# Mutational analysis of an antibody Fv against a DUF3791 protein

The target was a bacterial DUF3791 domain-containing protein. Its binding site was mostly helical, with a hydrophobic patch bordered by charged residues and a short loop. All structures and binding effects were computed, and none was tested experimentally.

Target sequence: MDEKSQIIYMQTRLTRLAAERWKMSLPQVATLFEEKGVYHYIAKMWDLFHVEGDLAVLDDVKQYLDAKGATCG

Starting design: VH: QVQLVQSGAEVKKPGASVKVSCKASGYTGPTRILHWVRQAPGQGLEWMGRIVGSRSSQKYAPRLQDRVTMTRDTSTSTVYMELSSLRSEDTAVYYCARIRPVGQDYWGQGTTVTVSS VL: DVVMTQSPLSLPVTLGQPASISCKSSQSLNDDDIYSEMNWFQQRPGQSPRRLIYEASDRDSGVPDRFSGSGSGTDFTLKISRVEAEDVGVYYCMQMRKNQLTFGQGTRLEIK

Structure prediction before any mutation:
Amino acid sequence: MDEKSQIIYMQTRLTRLAAERWKMSLPQVATLFEEKGVYHYIAKMWDLFHVEGDLAVLDDVKQYLDAKGATCG
Amino acid sequence: QVQLVQSGAEVKKPGASVKVSCKASGYTGPTRILHWVRQAPGQGLEWMGRIVGSRSSQKYAPRLQDRVTMTRDTSTSTVYMELSSLRSEDTAVYYCARIRPVGQDYWGQGTTVTVSS
Amino acid sequence: DVVMTQSPLSLPVTLGQPASISCKSSQSLNDDDIYSEMNWFQQRPGQSPRRLIYEASDRDSGVPDRFSGSGSGTDFTLKISRVEAEDVGVYYCMQMRKNQLTFGQGTRLEIK
């Protein structure tokens, strides 16, 4: 699986994980992630994120969203 | 609140090694990224490398890669930076820092390492 | 391999007057690379550095609005609209690219 596909797979996993853990619908999370640039952020951080577990990545994404003025969970 | 607390000052002779510790508190993710940055007297900031992840992924500055080693003890939330084959030009304040593209950065208080004969 | 070049290296400023610091990257950020973040750090005398600006223009939490960043590509600027006594220190631009941090040489800001 090439890097671009691995990044897309992580973006998908994080969307589902966020919906579950933050008690949001998948469309709500997808809209939030797109509007605040989370999908781009995940791609930018790939060099770090691919060596971390999904929950740690989601925690980083939550801190990113907090810095961008979005409160989740 | 996140705090990075570093080990105390060290005086070393040329050719020796130094190992500086950085303990994170107030933050429960011991696998988070940590950078090391040093500053020689009267000089600017120099990036030395970083460590991240449960399996310790390291990246070192090319100028130092032959002499620097970073390790982690997850049970104590402590990262170590070891610099070998010390020279007088390695005299500096050594900082650990958590720096991400977005979000507040955190820096240790700095550790002075003096290399003199 | 990226070199960050700051100017001026020494910046004496009268209290209440504006200050401007330039940072130039040896490589453009506009190519197909993973986006690099341009950051500005402040180091007050005797203190650890702290970040003022991330993503070229966004102020970090608690940073006064008299600090602003701008620029893109290879040219970036930090401005202080009205210098206060507490602004004395050294200012560094820093680029984060592929998990490497590259600092400029620093600009020493002093009150004249």

Numbering is sequential along each chain. Binder residues carry the prefix VH or VL, and all others belong to the target. Initially, the VH loops contacted Leu48 and nearby acidic residues, while VL engaged Lys44. A script chose the mutations, applying each set to the best design so far.

## 1. VH Arg55Asn, VL Tyr35Gly and VL Asn99Ser

In this variant, the predicted hold on the target was about unchanged, and the starting design was retained. VL Ser99 preserved contact with Leu48 and added a hydrogen bond to Asp47, whereas removing the VL Tyr35 ring eliminated contact with His40. These effects may have offset each other. VH position 55 made no stable contact in either form.

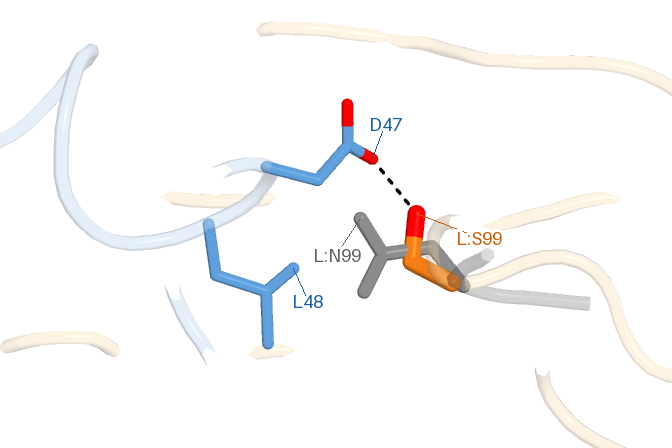
VL Asn99Ser is shown with Asp47 and Leu48, with the old side chain gray, the new one orange and target residues blue. Here and below, any dashes link polar atoms that lie close in one sampled model; the text counts only contacts that most of the models share.

## 2. VH Val52Ala and VL Met96Arg

The binder with these mutations was predicted to outbind the starting design by a wide margin, and both were carried forward. VL Arg96 formed a salt bridge with Asp47, where methionine had made no lasting contact. The smaller VH Ala52 lay against Val51 instead of Leu48 and Glu52. As the pose shifted, VH Pro101 gained Leu48 and Asp60, while VH Arg100 lost its salt bridge to Asp60. Charge pairing and a closer fit may both have contributed.

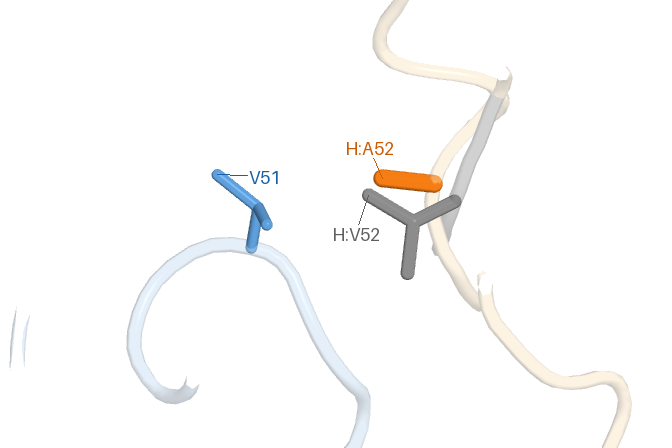
VH Val52Ala is shown with Val51, with the old binder superimposed on the new pose.

## 3. VH Pro101Leu and VL Ile34Glu

Relative to the best design so far, this pair lowered the predicted affinity and was discarded. VH Pro101 had rested against Met45, Leu48 and Asp60. In a shifted pose, leucine kept Met45 but otherwise met Tyr41 and Lys44, suggesting that the compact, rigid proline seated the loop better. VL position 34 had no persistent partner before or after.

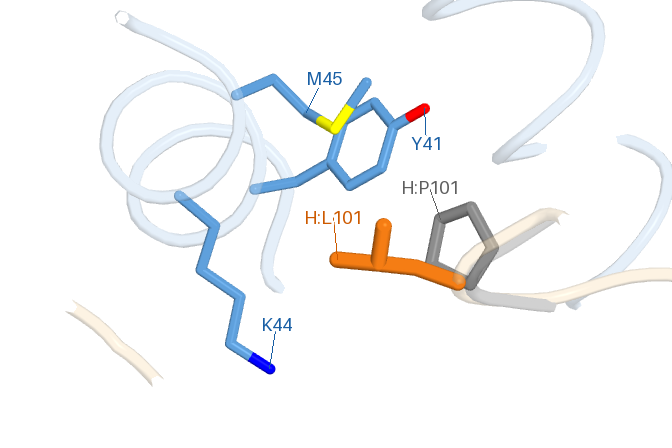
VH Pro101Leu is shown with Tyr41, Lys44 and Met45.

## 4. VH Ala52Tyr and VL Asn99Ile

These mutations were estimated to weaken binding and were not kept. VH Tyr52 exchanged Val51 for Leu48, Phe49 and Glu52 and hydrogen-bonded to Asp60, but in a different pose, possibly forced by its bulk. VL Ile99 retained Leu48 but lacked the backbone hydrogen bond to Asp47 seen with asparagine.

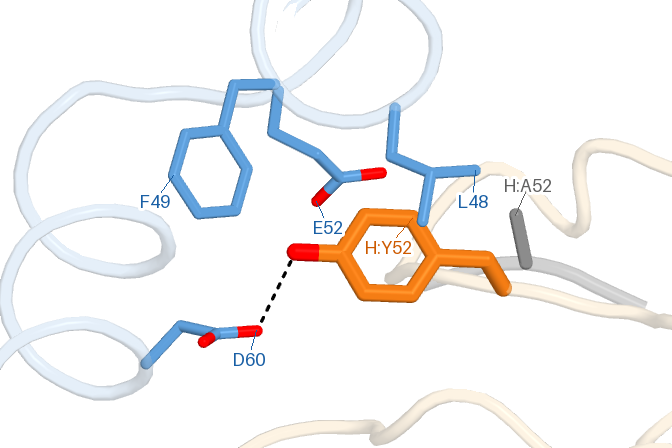
VH Ala52Tyr is shown with Leu48, Phe49, Glu52 and Asp60.

## 5. VH Arg32Tyr, VH Arg100Glu and VL Tyr35Leu

Given these mutations, expected binding was greatly diminished, and the set was dropped. Both arginines had formed salt bridges with Asp59, which disappeared as the binder adopted another pose. VL Leu35 only grazed Ala43, whereas tyrosine had covered Lys44 and Met45. Replacing positive with negative charge beside an acidic surface was probably unfavorable.

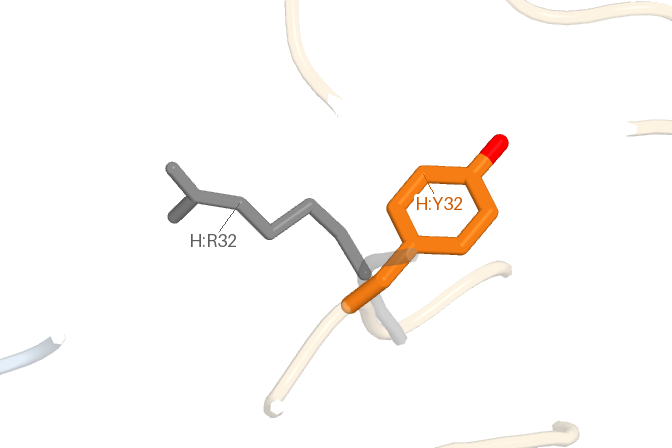
VH Arg32Tyr is shown, with no target residue near enough to draw.

## 6. VH Ser56Gly, VL Tyr35Gly and VL Asn99Ser

In this variant, the modeled hold was weaker, so nothing was retained. VL Gly35 replaced ring packing against Lys44 and Met45 with a backbone hydrogen bond to Lys44. VL Ser99 lost Leu48, and VH position 56 remained unengaged. The same VL mutations were tolerated in round 1, perhaps because the tyrosine then occupied a less useful site beside His40.

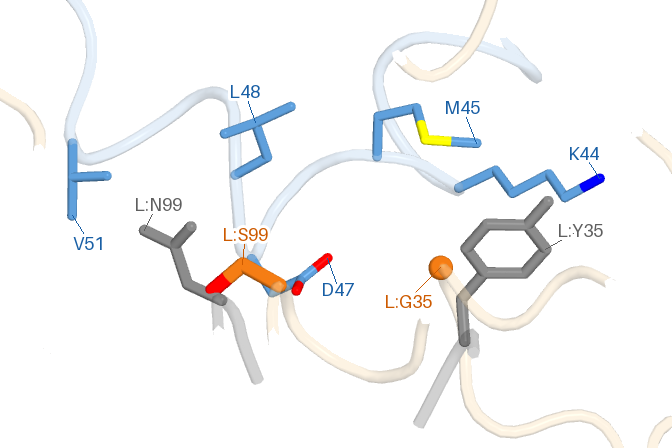
VL Asn99Ser and VL Tyr35Gly are shown with Lys44, Met45, Asp47, Leu48 and Val51.

## 7. VH Pro30Thr, VH Val102Ile and VH Gly103Ser

This binder was predicted to fall far short of the best design so far and was set aside. VH Thr30 lost proline's nonpolar contacts with Leu55 and Ala56. VH Ile102 kept Tyr64 but traded Gln63 for Tyr41, and VH Ser103 lost a marginal contact with Gln63. Disturbed packing in either loop could have been responsible.

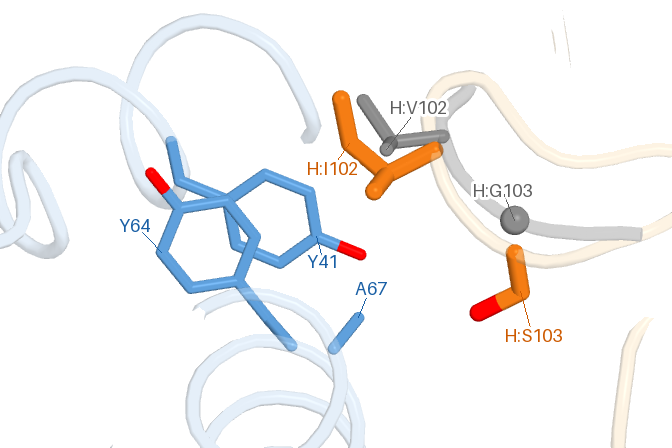
VH Val102Ile and VH Gly103Ser are shown with Tyr41, Tyr64 and Ala67.

## 8. VH Arg50His, VH Val102Leu and VL Arg96Ser

Compared with the best design so far, computed affinity was lowered, and the mutations were discarded. VL Ser96, short and neutral, lost the Asp47 salt bridge. In a different pose, VH Leu102 met His40, Tyr41 and Lys44 instead of Gln63 and Tyr64. VH His50 gave up only a faint contact with Val51.

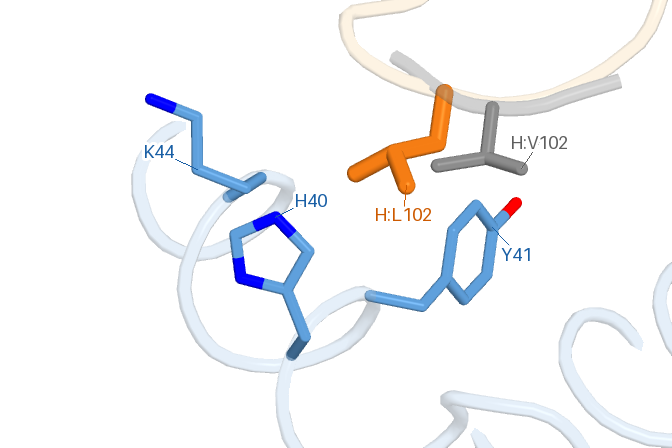
VH Val102Leu is shown with His40, Tyr41 and Lys44.

## 9. VH Gly53Ala and VH Pro101Tyr

The prediction was that this pair weakened binding, and it was not adopted. VH Tyr101 left proline's partners for Tyr41, Lys44 and Tyr64, and both VH Ala52 and VH Ala53 ended up away from Val51. New polar contacts elsewhere apparently did not compensate. As in round 3, enlarging VH position 101 accompanied a shifted pose.

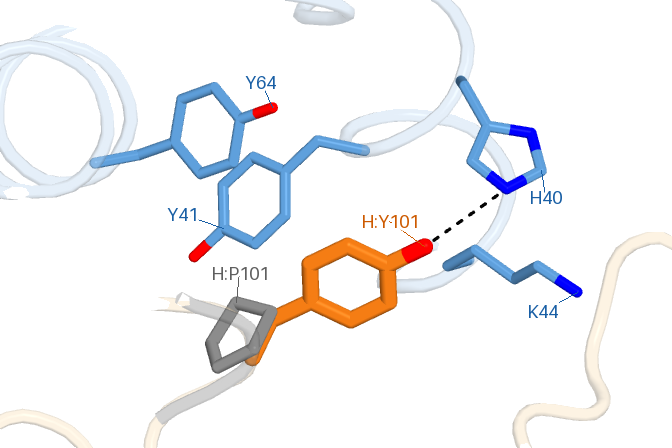
VH Pro101Tyr is shown with His40, Tyr41, Lys44 and Tyr64.

## 10. VH Val102Ile and VL Tyr54Ile

With this pair, binding was expected to be much poorer, and neither mutation was kept. VH Ile102 lost Gln63 and Tyr64, and framework residue VL Ile54 lost a glancing contact with Ala67. The pose shifted, and VH Arg32 no longer paired with Asp59. Modest local changes thus appeared to spread across the interface.

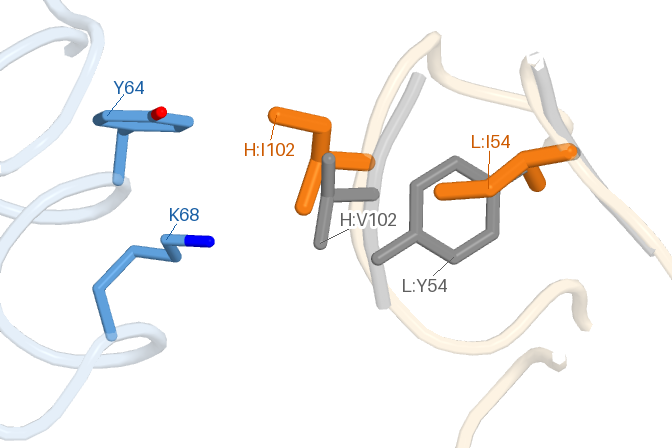
VH Val102Ile and VL Tyr54Ile are shown with Tyr64 and Lys68.

## 11. VH Arg100Lys and VL Arg96Thr

In this variant, the predicted hold was far weaker, so both arginines stayed. VH Lys100 paired with Asp60 rather than Asp59, while VL Thr96 lost the Asp47 salt bridge. VH Pro101 slipped away from Leu48 and Asp60. Together with round 8, this suggested that VL Arg96 helped set the pose, although it was never mutated alone.

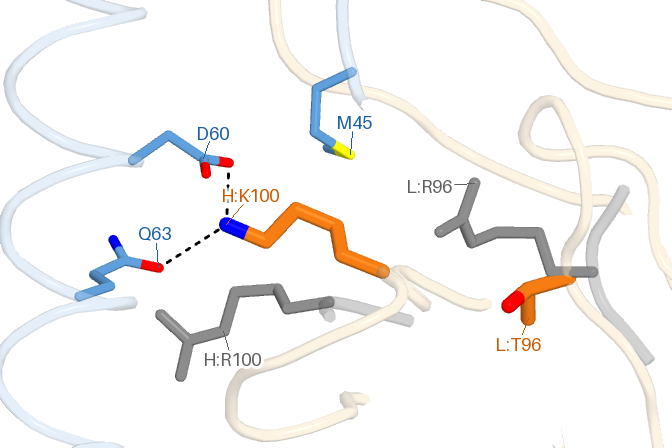
VH Arg100Lys and VL Arg96Thr are shown with Met45, Asp60 and Gln63.

## 12. VH Pro30Leu, VH Arg100Leu and VL Tyr35Asn

The binder carrying these mutations greatly underperformed the best design so far in the predictions and was dropped. VH Leu30 lost Leu55 and Ala56, uncharged VH Leu100 met Met45 instead of pairing with Asp59, and VL Asn35 merely brushed Lys44. Losses of packing and charge pairing probably combined.

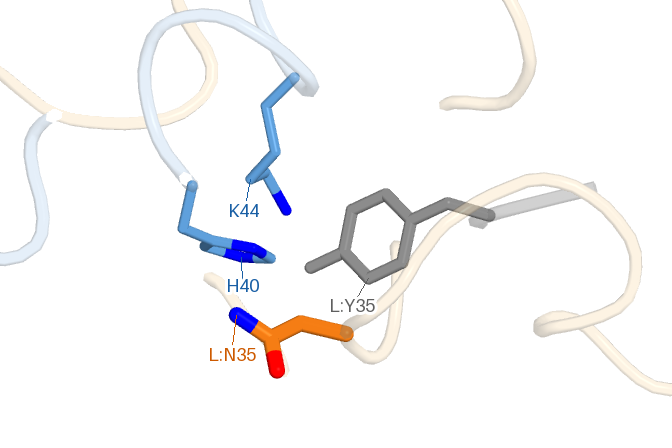
VL Tyr35Asn is shown with His40 and Lys44.

## 13. VH Ile33Leu, VH Ser54Lys and VL Asn99Ser

Relative to the best design so far, predicted affinity was raised, and all three mutations were carried forward. Unlike the unengaged serine, VH Lys54 lay along Val51 and Glu52 and formed a main-chain hydrogen bond with Val51. VH Leu33 exchanged packing against Leu48, Val51 and Glu52 for a backbone hydrogen bond to Glu52. VL Ser99 kept only faint contact with Asp47 and Leu48. The gain plausibly arose around the target's loop, but no mutation was isolated.

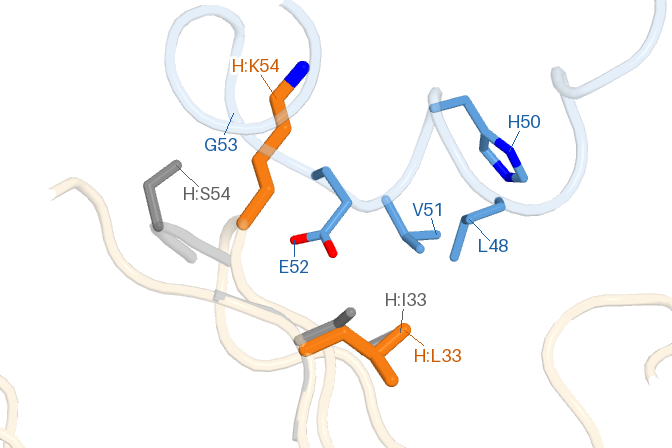
VH Ser54Lys and VH Ile33Leu are shown with Leu48, His50, Val51, Glu52 and Gly53.

## 14. VH Thr31Asp, VH Ile99Thr and VH Pro101Leu

This set was estimated to weaken binding severely and was discarded. VH Leu101 contacted Tyr41 in place of Met45, Leu48 and Asp60, and the pose shifted again. VH Asp31 lost light contacts with Glu52 and Ala56, while VH position 99 stayed unengaged. The salt bridge that had linked VH Arg32 to Asp60 also disappeared.

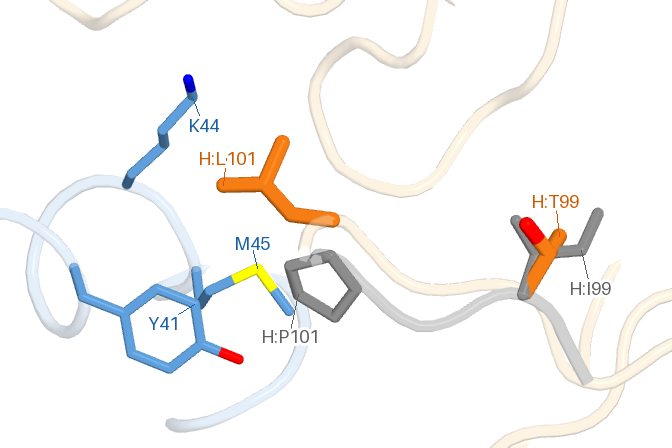
VH Pro101Leu and VH Ile99Thr are shown with Tyr41, Lys44 and Met45.

## 15. VH Thr31Asp and VL Tyr35Gly

Given this pair, expected binding was diminished, and it was not retained. VH Asp31 reached Gly53, but VH Pro30 lost Leu55 and Ala56, and VH Arg32 lost its Asp60 salt bridge. VL Gly35 scarcely reached Lys44. Repulsion from the acidic surface, loss of the aromatic ring, or both could explain the decline.

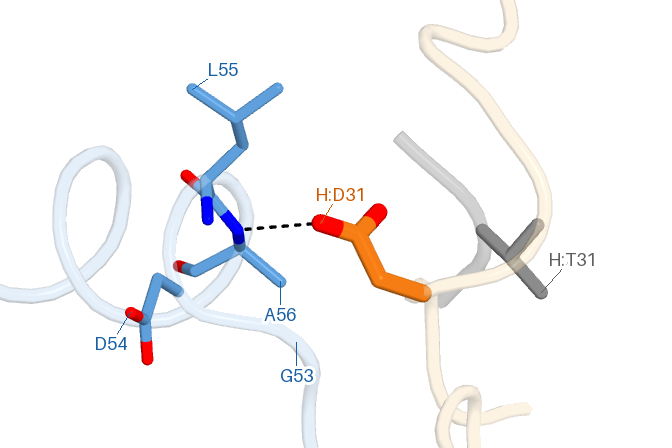
VH Thr31Asp is shown with Gly53, Asp54, Leu55 and Ala56.

## Final design and target preferences

The best design came from round 13 and was predicted to bind far better than the start. It carried VH Ile33Leu, VH Val52Ala, VH Ser54Lys, VL Met96Arg and VL Asn99Ser, and its interface was modeled with confidence.

Final design: VH: QVQLVQSGAEVKKPGASVKVSCKASGYTGPTRLLHWVRQAPGQGLEWMGRIAGKRSSQKYAPRLQDRVTMTRDTSTSTVYMELSSLRSEDTAVYYCARIRPVGQDYWGQGTTVTVSS VL: DVVMTQSPLSLPVTLGQPASISCKSSQSLNDDDIYSEMNWFQQRPGQSPRRLIYEASDRDSGVPDRFSGSGSGTDFTLKISRVEAEDVGVYYCMQRRKSQLTFGQGTRLEIK

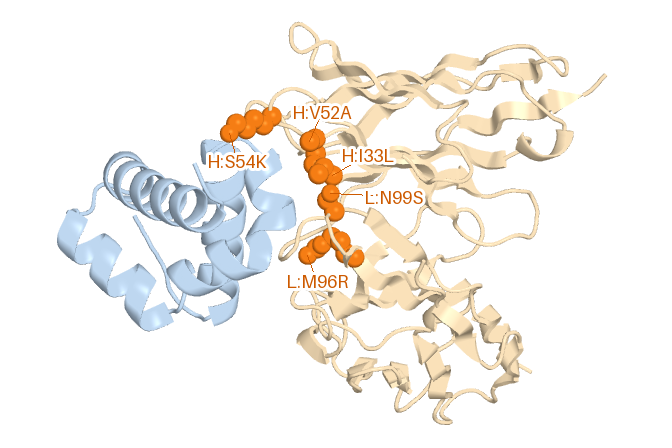
The final complex is shown with the target pale blue, the binder pale orange and side chains differing from the start as orange spheres.

Because mutations always came in groups, preferences at individual positions remain inferences. The predictions favored compact nonpolar side chains: VH Pro101 against Met45, Leu48 and Asp60, VH Pro30 against Leu55 and Ala56, VH Ala52 against Val51, and VH Val102 against Gln63. They also favored aromatic VL Tyr35 over Lys44 and Met45, and backbone hydrogen bonds from VH Leu33, VH Gly53 and VH Lys54 to the Val51–Glu52 segment.

Complementary charges completed the interface, with VH Arg32 pairing with Asp60 and VL Glu55 with Lys44, while VH Arg100 lay against Gln63. VL Arg96 also appeared worth keeping, although its Asp47 salt bridge was not among the final contacts. The predictions disfavored variants that enlarged VH positions 52, 101 or 102, removed these arginines, or placed acidic residues at VH positions 31 or 100.